User: The target is a DUF413 domain-containing protein from Zooshikella, possibly just one domain of it, and the binder is a nanobody.

Target: MSTATLSQSFNTVKRFFDDVHFPYGFQRSGFFSIRESNTLTSIGDALKALSEGSREPQSDEETNFVRVVRGEAAPSTFVEKTWMKYLNKINMEDAYTAVYFDED

Starting design: EVQLVESGGGLVQPGGSLRLSCAASGGTFIAYVIGWFRQAPGKEREFVAAIGWSDGNTAYADSVKGRFTISADNSKNTAYLQMNSLKPEDTAVYYCAKFFLSRRADWGQGTLVTVSS

The predicted pose of the binder on its target:
Amino acid sequence: MSTATLSQSFNTVKRFFDDVHFPYGFQRSGFFSIRESNTLTSIGDALKALSEGSREPQSDEETNFVRVVRGEAAPSTFVEKTWMKYLNKINMEDAYTAVYFDED
Amino acid sequence: EVQLVESGGGLVQPGGSLRLSCAASGGTFIAYVIGWFRQAPGKEREFVAAIGWSDGNTAYADSVKGRFTISADNSKNTAYLQMNSLKPEDTAVYYCAKFFLSRRADWGQGTLVTVSS
Repeated sequence: MSTATLSQSFNTVKRFFDDVHFPYGFQRSGFFSIRESNTLTSIGDALKALSEGSREPQSDEETNFVRVVRGEAAPSTFVEKTWMKYLNKINMEDAYTAVYFDED
Repeated sequence: EVQLVESGGGLVQPGGSLRLSCAASGGTFIAYVIGWFRQAPGKEREFVAAIGWSDGNTAYADSVKGRFTISADNSKNTAYLQMNSLKPEDTAVYYCAKFFLSRRADWGQGTLVTVSS
């Protein structure tokens, strides 16, 4: 018998922040909705670790998320769309500034 | 490790056109941004253009707006830089780079573009 629950996907103990790109937080940036900001803050650390491959997916939701980040599936869930929105934003900003960081 | 391979550089006359390609191999990171940069002799490397792979958003340096167009072909995992109305000051080594969750770019090896009569 299994009490296999709905996945407790994206569990993490650390809140996620990105002071480099969002020095006043996600919500006050005006770029993210309240729901998007709460998602990033609560599970962003897990999303980052899954994206970088330092955390292995352990649920169907996490497996599908990794596929989306790898370009093997289109984003379909709110979590996936929120993370892709975040990635597109910060990666574009980093492209603008790349020459300054490579020249230390 | 993901490798970037630039191609399409060469010698072209002022006013001419050239298309650069940046193909990624060894991995797919659909959430990344691809950028083109250039470095002329004796100058600092500078931003030219960038495209968000998944959302298609683009950005250009002011010096190339209206002359250069960046695009991406998802089926070929390749970004293109169409360079029109080329000028001698566009002469440089052109680099592509990818950006994913890191302030440090993953750079290609570069392709030389020379605009000269």

How does the design sit?

Expert: All structures here are modelled, so every effect on binding is a prediction, not a measurement. Numbering runs sequentially along each chain, with no antibody scheme.

The nanobody lies against a largely helical surface. In CDR3, Phe99 rests on the target's Asn91, Asp94, Ala95 and Ala98, Phe100 on Ser51 and Val69, and Leu101 among Lys48, Glu52, Trp83 and Leu87. Arg103 forms a salt bridge with target Asp94. CDR1 reaches target Arg70 and Asn91, CDR2 meets Asn88, and the framework covers Ala95, Tyr96, Ala98 and Val99.

User: With binder Thr28 to Val and Leu101 to Phe, is binding tightened or loosened?

Expert: Loosened, by the look of the prediction. In CDR1, position 28 only grazes target Arg70 either way. Phe101 keeps leucine's contacts and adds target Ile90, so the contacts don't explain the decline. The starting design remains the parent.

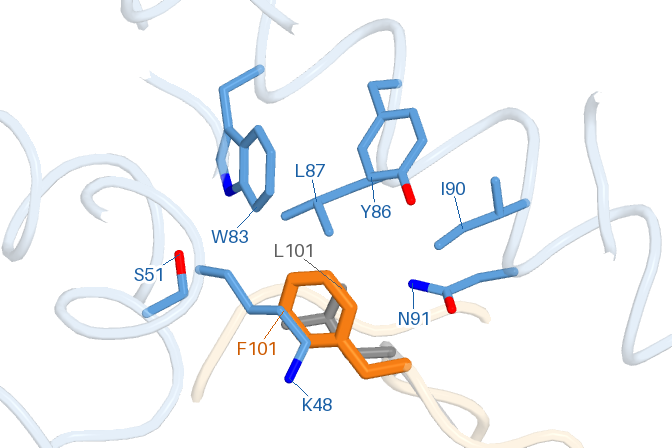
Leu101 to Phe near target Trp83, Leu87 and Ile90, with the old side chain gray, the new one orange and target residues blue. Throughout, dashed lines are the polar contacts of just the one model drawn; the description keeps to bonds found in a majority of the models.

User: I might order Tyr32 to Val with Phe100 to Leu. Does it bind better or worse than the parent?

Expert: Much worse; predicted binding drops sharply. CDR1 position 32 stays marginal, but Leu100 leaves target Ser51 and Val69, and binder Ala31 loses its backbone hydrogen bond to Asn91. Leucine may lack the ring's reach.

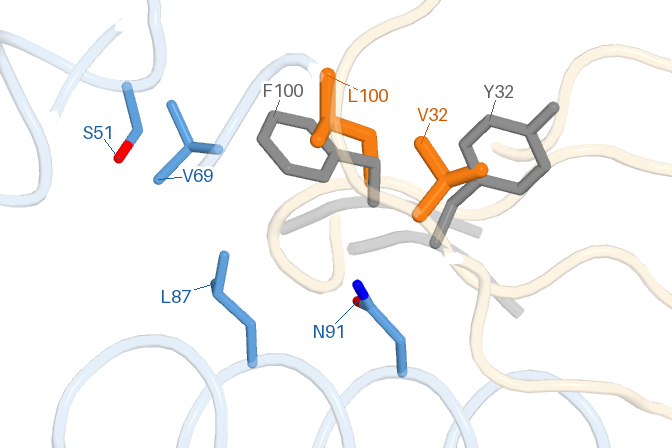
Phe100 to Leu and Tyr32 to Val, with target Ser51, Val69 and Asn91.

User: Choose one label for Phe29 to Trp, Leu101 to Phe and Arg103 to Gln: beneficial, detrimental or neutral.

Expert: Strongly detrimental, as modelled. Position 29 in CDR1 remains peripheral, and binder Phe101 adds target Tyr86 and Ile90. Neutral Gln103 loses the Asp94 salt bridge and all steady contact. The substitutions' shares can't be separated.

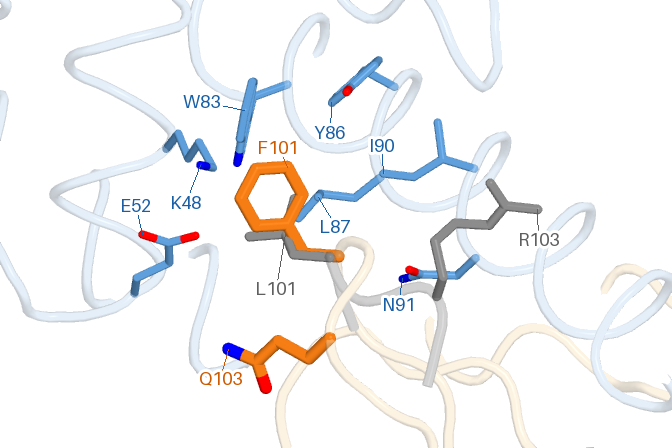
Leu101 to Phe and Arg103 to Gln, with target Glu52, Tyr86 and Ile90.

User: Do Phe99 to Ile and Arg103 to Tyr tighten or loosen binding?

Expert: The prediction is considerable loosening. Ile99 misses target Asp94 and Ala98, while Tyr103 trades arginine's contacts for target Tyr100. The nanobody shifts, and its Leu101 comes away from Lys48 and Trp83.

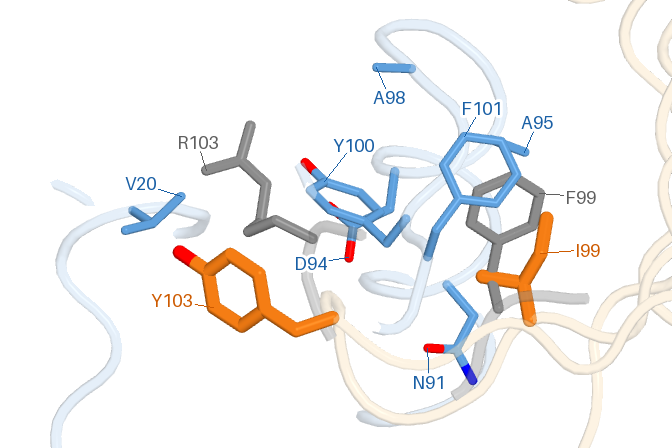
Phe99 to Ile and Arg103 to Tyr, with target Asp94, Ala98 and Tyr100.

User: Would Tyr32 to Arg with Gly52 to Asp, in CDR2, be a better or worse order?

Expert: Far worse, in the model. Both positions barely meet the target before or after. Binder Ser102 gains a hydrogen bond to Glu52, but Ile30 leaves Arg70 and Gly71, and Ala31 loses Asn91. The new charges may unsettle CDR1.

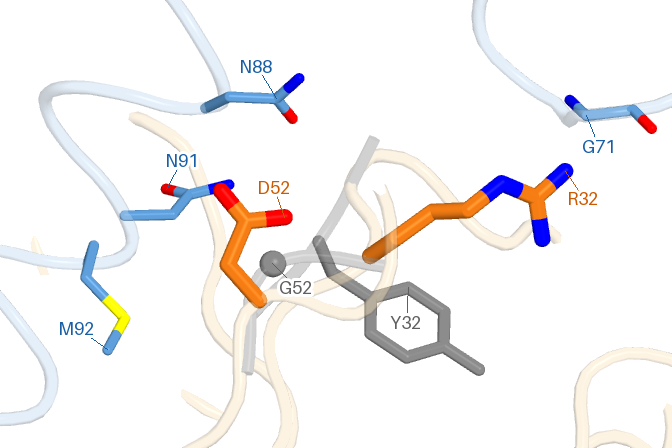
Tyr32 to Arg and Gly52 to Asp, with target Gly71, Asn88 and Met92.

User: Which label fits Asn57 to Asp, Phe99 to Val and Arg104 to Lys?

Expert: Detrimental, by prediction. Positions 57 in CDR2 and 104 in CDR3 stay marginal. Val99 gives up target Ala98 and the backbone hydrogen bond to Asn91, and binder Leu101 loses Lys48 and Trp83. Despite gains nearby, valine may be too small to seat the loop.

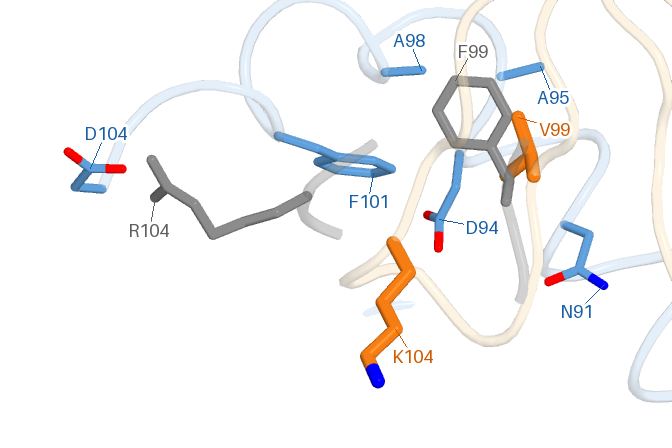
Phe99 to Val and Arg104 to Lys, with target Asn91, Ala98 and Asp104.

User: Is binding tighter or looser with Arg103 to Ile and Arg104 to Val?

Expert: Much looser, the model suggests. Ile103 retains only target Phe101, Val104 loses a faint contact with target Asp104, and binder Phe100 leaves Val69. Removing two positive charges plausibly suits this acidic region poorly.

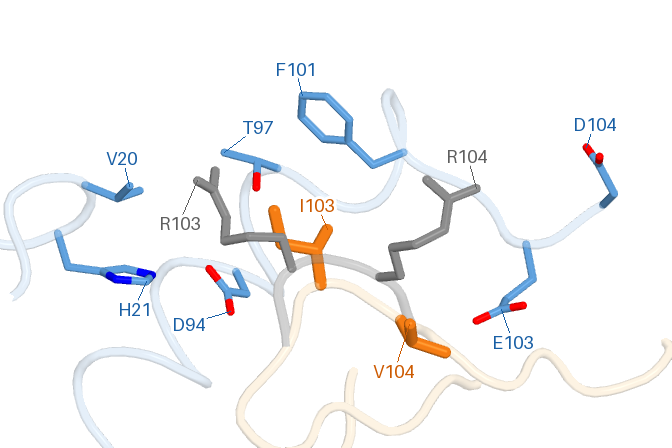
Arg103 to Ile and Arg104 to Val, with target Asp94, Phe101 and Asp104.

User: Should I expect better or worse from Phe100 to His with Leu101 to Ile?

Expert: Expect far worse binding. The more polar His100 leaves target Ser51 and Val69. Ile101 keeps only Leu87 and loses the backbone hydrogen bond to Asn91. Isoleucine branches closer to the backbone than leucine, which may spoil the fit.

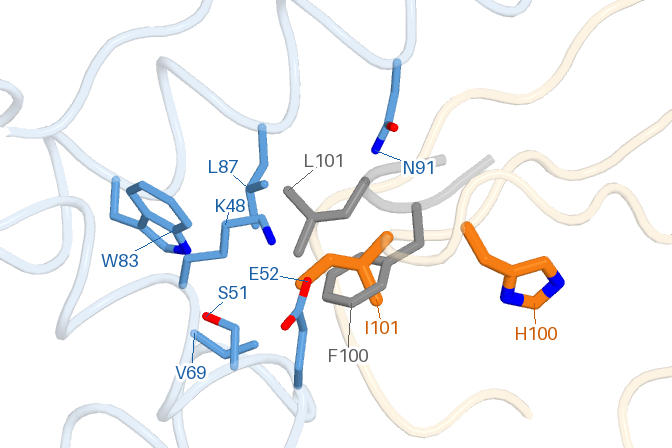
Leu101 to Ile and Phe100 to His, with target Ser51, Val69 and Leu87.

User: How would you label Tyr32 to Asn, Phe99 to Met and Arg103 to Leu?

Expert: Severely detrimental, as computed. The variant loses the ring over target Ala95 and the charge beside Asp94. No reliable pose emerges, so new contacts can't be read.

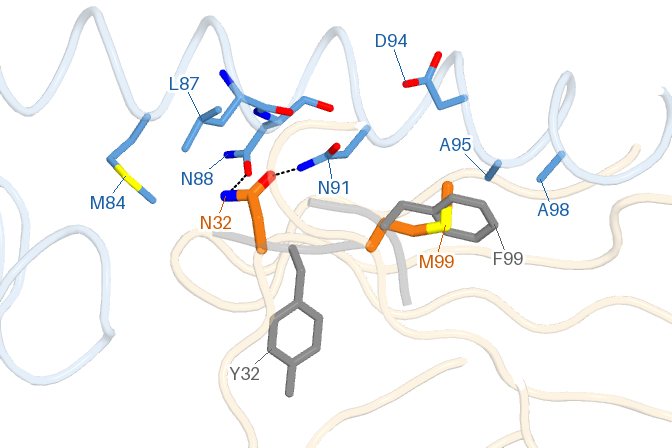
Phe99 to Met and Tyr32 to Asn, with target Asn91, Asp94 and Ala95.

User: Do Ile51 to Glu, Phe99 to Val and Arg103 to Phe tighten or loosen it?

Expert: They loosen it greatly, by prediction, and the placement is again uncertain. Ile51 in CDR2 only brushes target Met92, but it usually faces a nanobody's core, where a charge could be disruptive. Both CDR3 substitutions also remove contacting side chains.

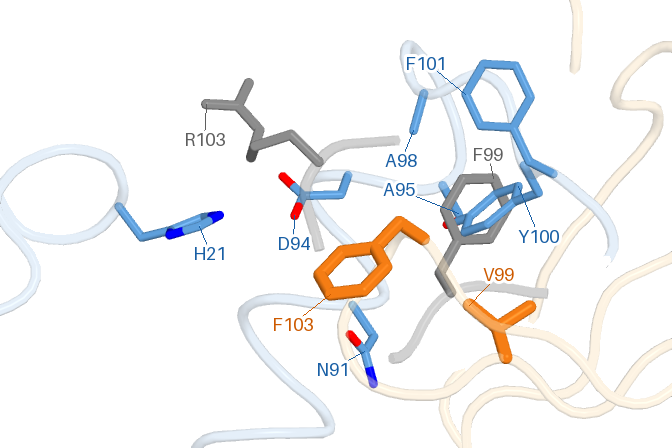
Phe99 to Val and Arg103 to Phe, with target Asp94, Ala98 and Phe101.

User: I'm considering Phe99 to Thr, Leu101 to Ile and Ser102 to Pro. Better or worse?

Expert: Far worse in the model, with no trustworthy pose. Two well-packed CDR3 side chains change shape, and proline restricts the backbone where serine skims target Asp94. Together they may distort the loop.

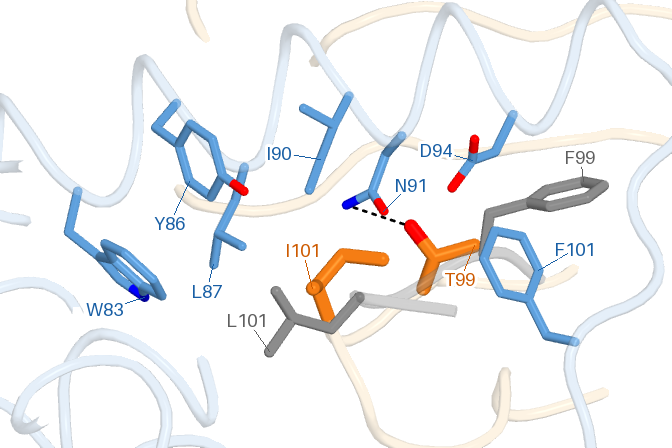
Leu101 to Ile and Phe99 to Thr, with target Trp83, Leu87 and Asn91.

User: Beneficial, detrimental or neutral: Phe100 to Tyr with Leu101 to Pro?

Expert: Predicted to be highly detrimental, and the pose is unresolved. Tyrosine adds a hydroxyl to the ring facing target Val69. Proline has neither leucine's reach toward Trp83 nor a backbone NH for hydrogen bonding, either of which could matter.

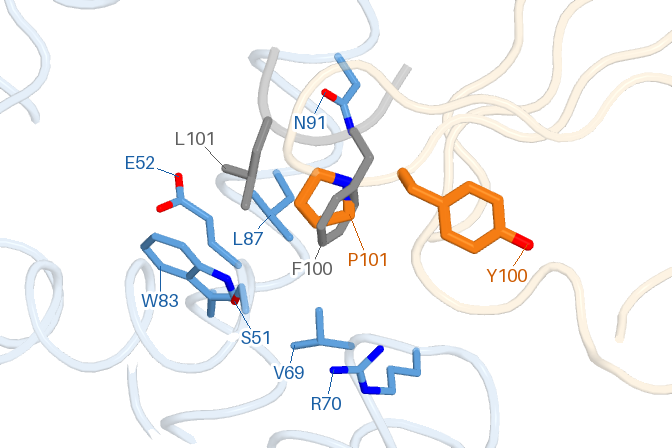
Leu101 to Pro and Phe100 to Tyr, with target Val69, Trp83 and Asn91.

User: With Gly52 to Ser, Arg103 to Lys and Arg104 to Lys, is binding tightened or loosened?

Expert: Tightened, going by the prediction. Binder Ser52 gains a hydrogen bond to target Asn88. Lys103 leaves Asp94 for target Glu52, binder Ser102 now hydrogen-bonds to Asp94, and Lys104 makes no steady contact. The salt bridge thus seems dispensable, at least with both charges kept. This variant becomes the parent.

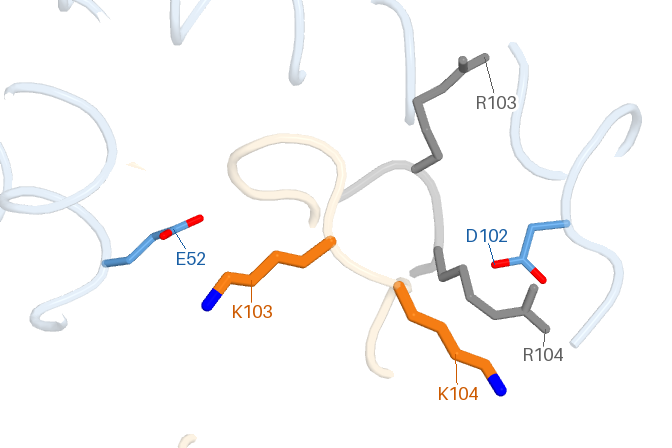
Arg103 to Lys and Arg104 to Lys, with target Glu52 and Asp102 and the old binder overlaid on the new pose.

User: If I order Phe29 to Ser with Ile30 to Glu, is that better or worse?

Expert: Better; predicted binding improves. Phe29 has no steady contact in the parent, whereas Ser29 hydrogen-bonds to the backbone of target Arg70. Glu30 gives up isoleucine's packing on Arg70 and Gly71. This edge may prefer hydrogen bonds to hydrophobic bulk. Both substitutions carry forward.

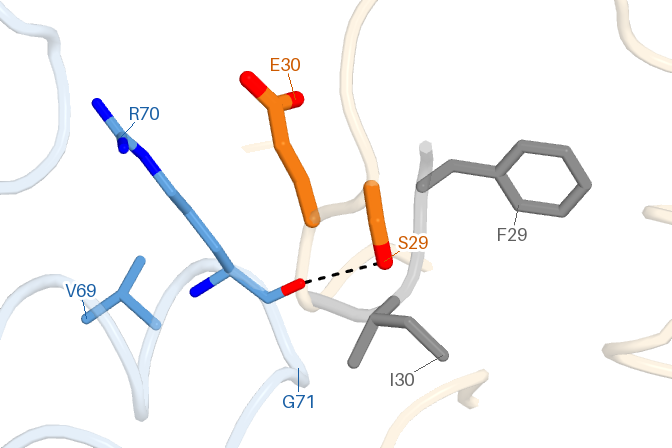
Ile30 to Glu and Phe29 to Ser, with target Val69, Arg70 and Gly71.

User: Pick a label for Glu30 to Gly, Ser54 to Gly and Asn57 to Asp.

Expert: Neutral, as modelled. Positions 30 and 57 remain in slight contact. In CDR2, Gly54 loses serine's hydrogen bond to target Asn88, and binder Ser102 loses its bond to Asp94, with no evident net cost. The parent stays.

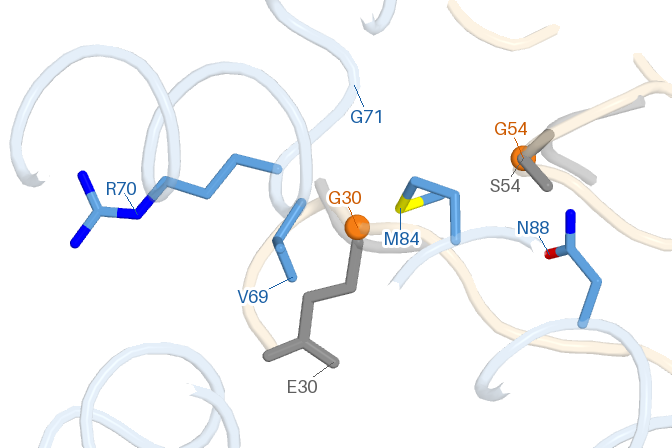
Glu30 to Gly and Ser54 to Gly, with target Arg70, Met84 and Asn88.

User: Tighter or looser with Ser29 to Met, Ala31 to Gly and Phe99 to Tyr?

Expert: Markedly looser, by prediction. Met29 loses the bond to target Arg70. Gly31 bonds to Asn88 in place of alanine's contacts with Val69, Met84 and Asn91, and Tyr99 leaves Asp94 and Ala98. The pose moves, and new contacts from binder Tyr32 apparently don't compensate.

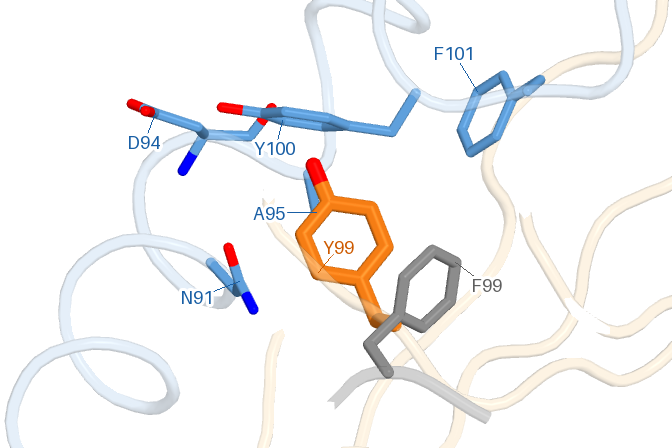
Phe99 to Tyr, with target Asn91, Asp94 and Ala95 and the old binder overlaid on the new pose.

User: Would Glu30 to Gly, Trp53 to Phe and Ser54 to Gly bind better or worse?

Expert: Better, the model indicates. Gly30 forms a backbone-to-backbone hydrogen bond with target Arg70, perhaps through added flexibility. Gly54 drops its bond to Asn88, while binder Asp55 settles against that residue. Neither ring at 53 makes steady contact. Since both glycines also appear in the neutral variant, Phe53 may help indirectly, or Asp57 may mask a gain there. This is the new parent.

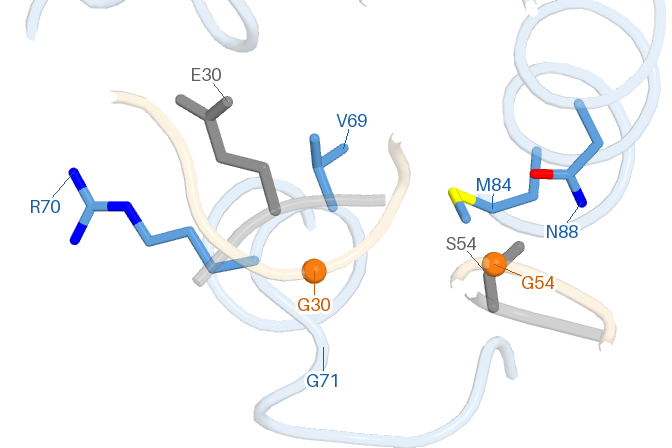
Glu30 to Gly and Ser54 to Gly, with target Val69, Arg70 and Asn88.

User: What label goes with Ser29 to Phe, Phe100 to Tyr and Lys104 to Leu?

Expert: Detrimental, as predicted. Phe29 loses the bond to target Arg70, and Leu104 loses a faint contact with Asp104. Tyr100 only skims Ser51, Val69 and Leu87, where phenylalanine packs, so its hydroxyl may fit poorly.

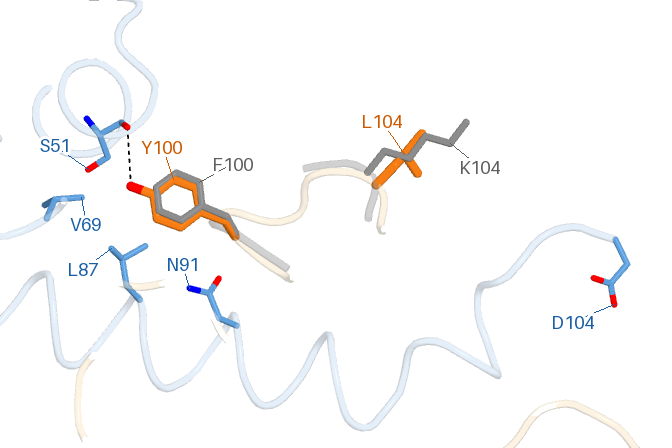
Phe100 to Tyr and Lys104 to Leu, with target Ser51, Val69 and Asp104.

User: Do Ser29 to Phe, Ser52 to Gly and Lys104 to Arg tighten or loosen binding?

Expert: They loosen it, in the model. Arg104 gains a salt bridge with target Asp104, and binder position 52 is marginal either way in this background. Phe29 again forfeits the Arg70 hydrogen bond, a plausible cause, though not an isolated one.

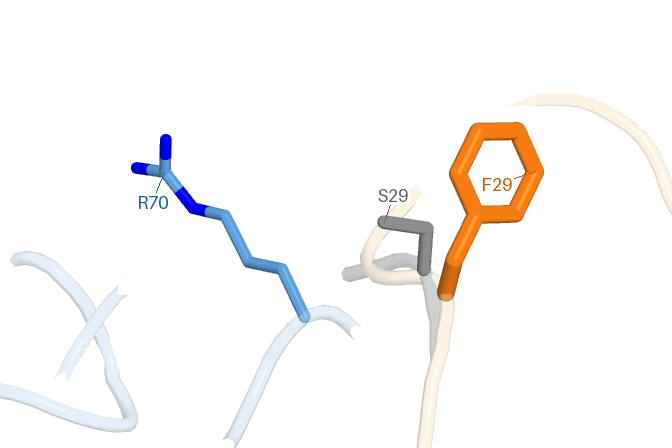
Ser29 to Phe, with target Arg70.

User: Which design comes out best?

Expert: The last parent, carrying Ser29, Gly30, Ser52, Phe53, Gly54, Lys103 and Lys104. It is predicted to bind far better than the start, with a confidently modelled interface.

Final design: EVQLVESGGGLVQPGGSLRLSCAASGGTSGAYVIGWFRQAPGKEREFVAAISFGDGNTAYADSVKGRFTISADNSKNTAYLQMNSLKPEDTAVYYCAKFFLSKKADWGQGTLVTVSS

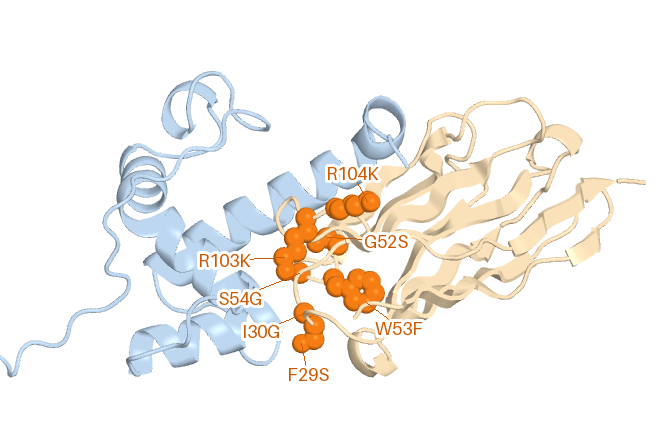
The whole final complex, with the target pale blue, the binder pale orange and side chains that differ from the start as orange spheres.

User: What does this target want from a binder?

Expert: The predictions favor a hydrophobic CDR3 core: Phe99 over target Asp94, Ala95 and Ala98, Phe100 against Ser51, Val69 and Leu87, and Leu101 beside Trp83, its backbone bonded to Asn91. The framework's Phe37, Arg45 and Phe47 extend that cover across target Ala95 to Val99.

In CDR1 they favor small residues, with Ser29, Gly30 and Ala31 hydrogen-bonding to the backbone of target Val69 and Arg70. Small residues also suit binder positions 52 and 54 near Asn88. Positive charge at binder 103 and 104 appears useful, and lysine serves.

They argue against reshaping binder positions 99 to 101, even conservatively, and against bulk at 29, an uncharged 103 or replacing Tyr32. Every variant combines substitutions, so each single-position preference remains an inference.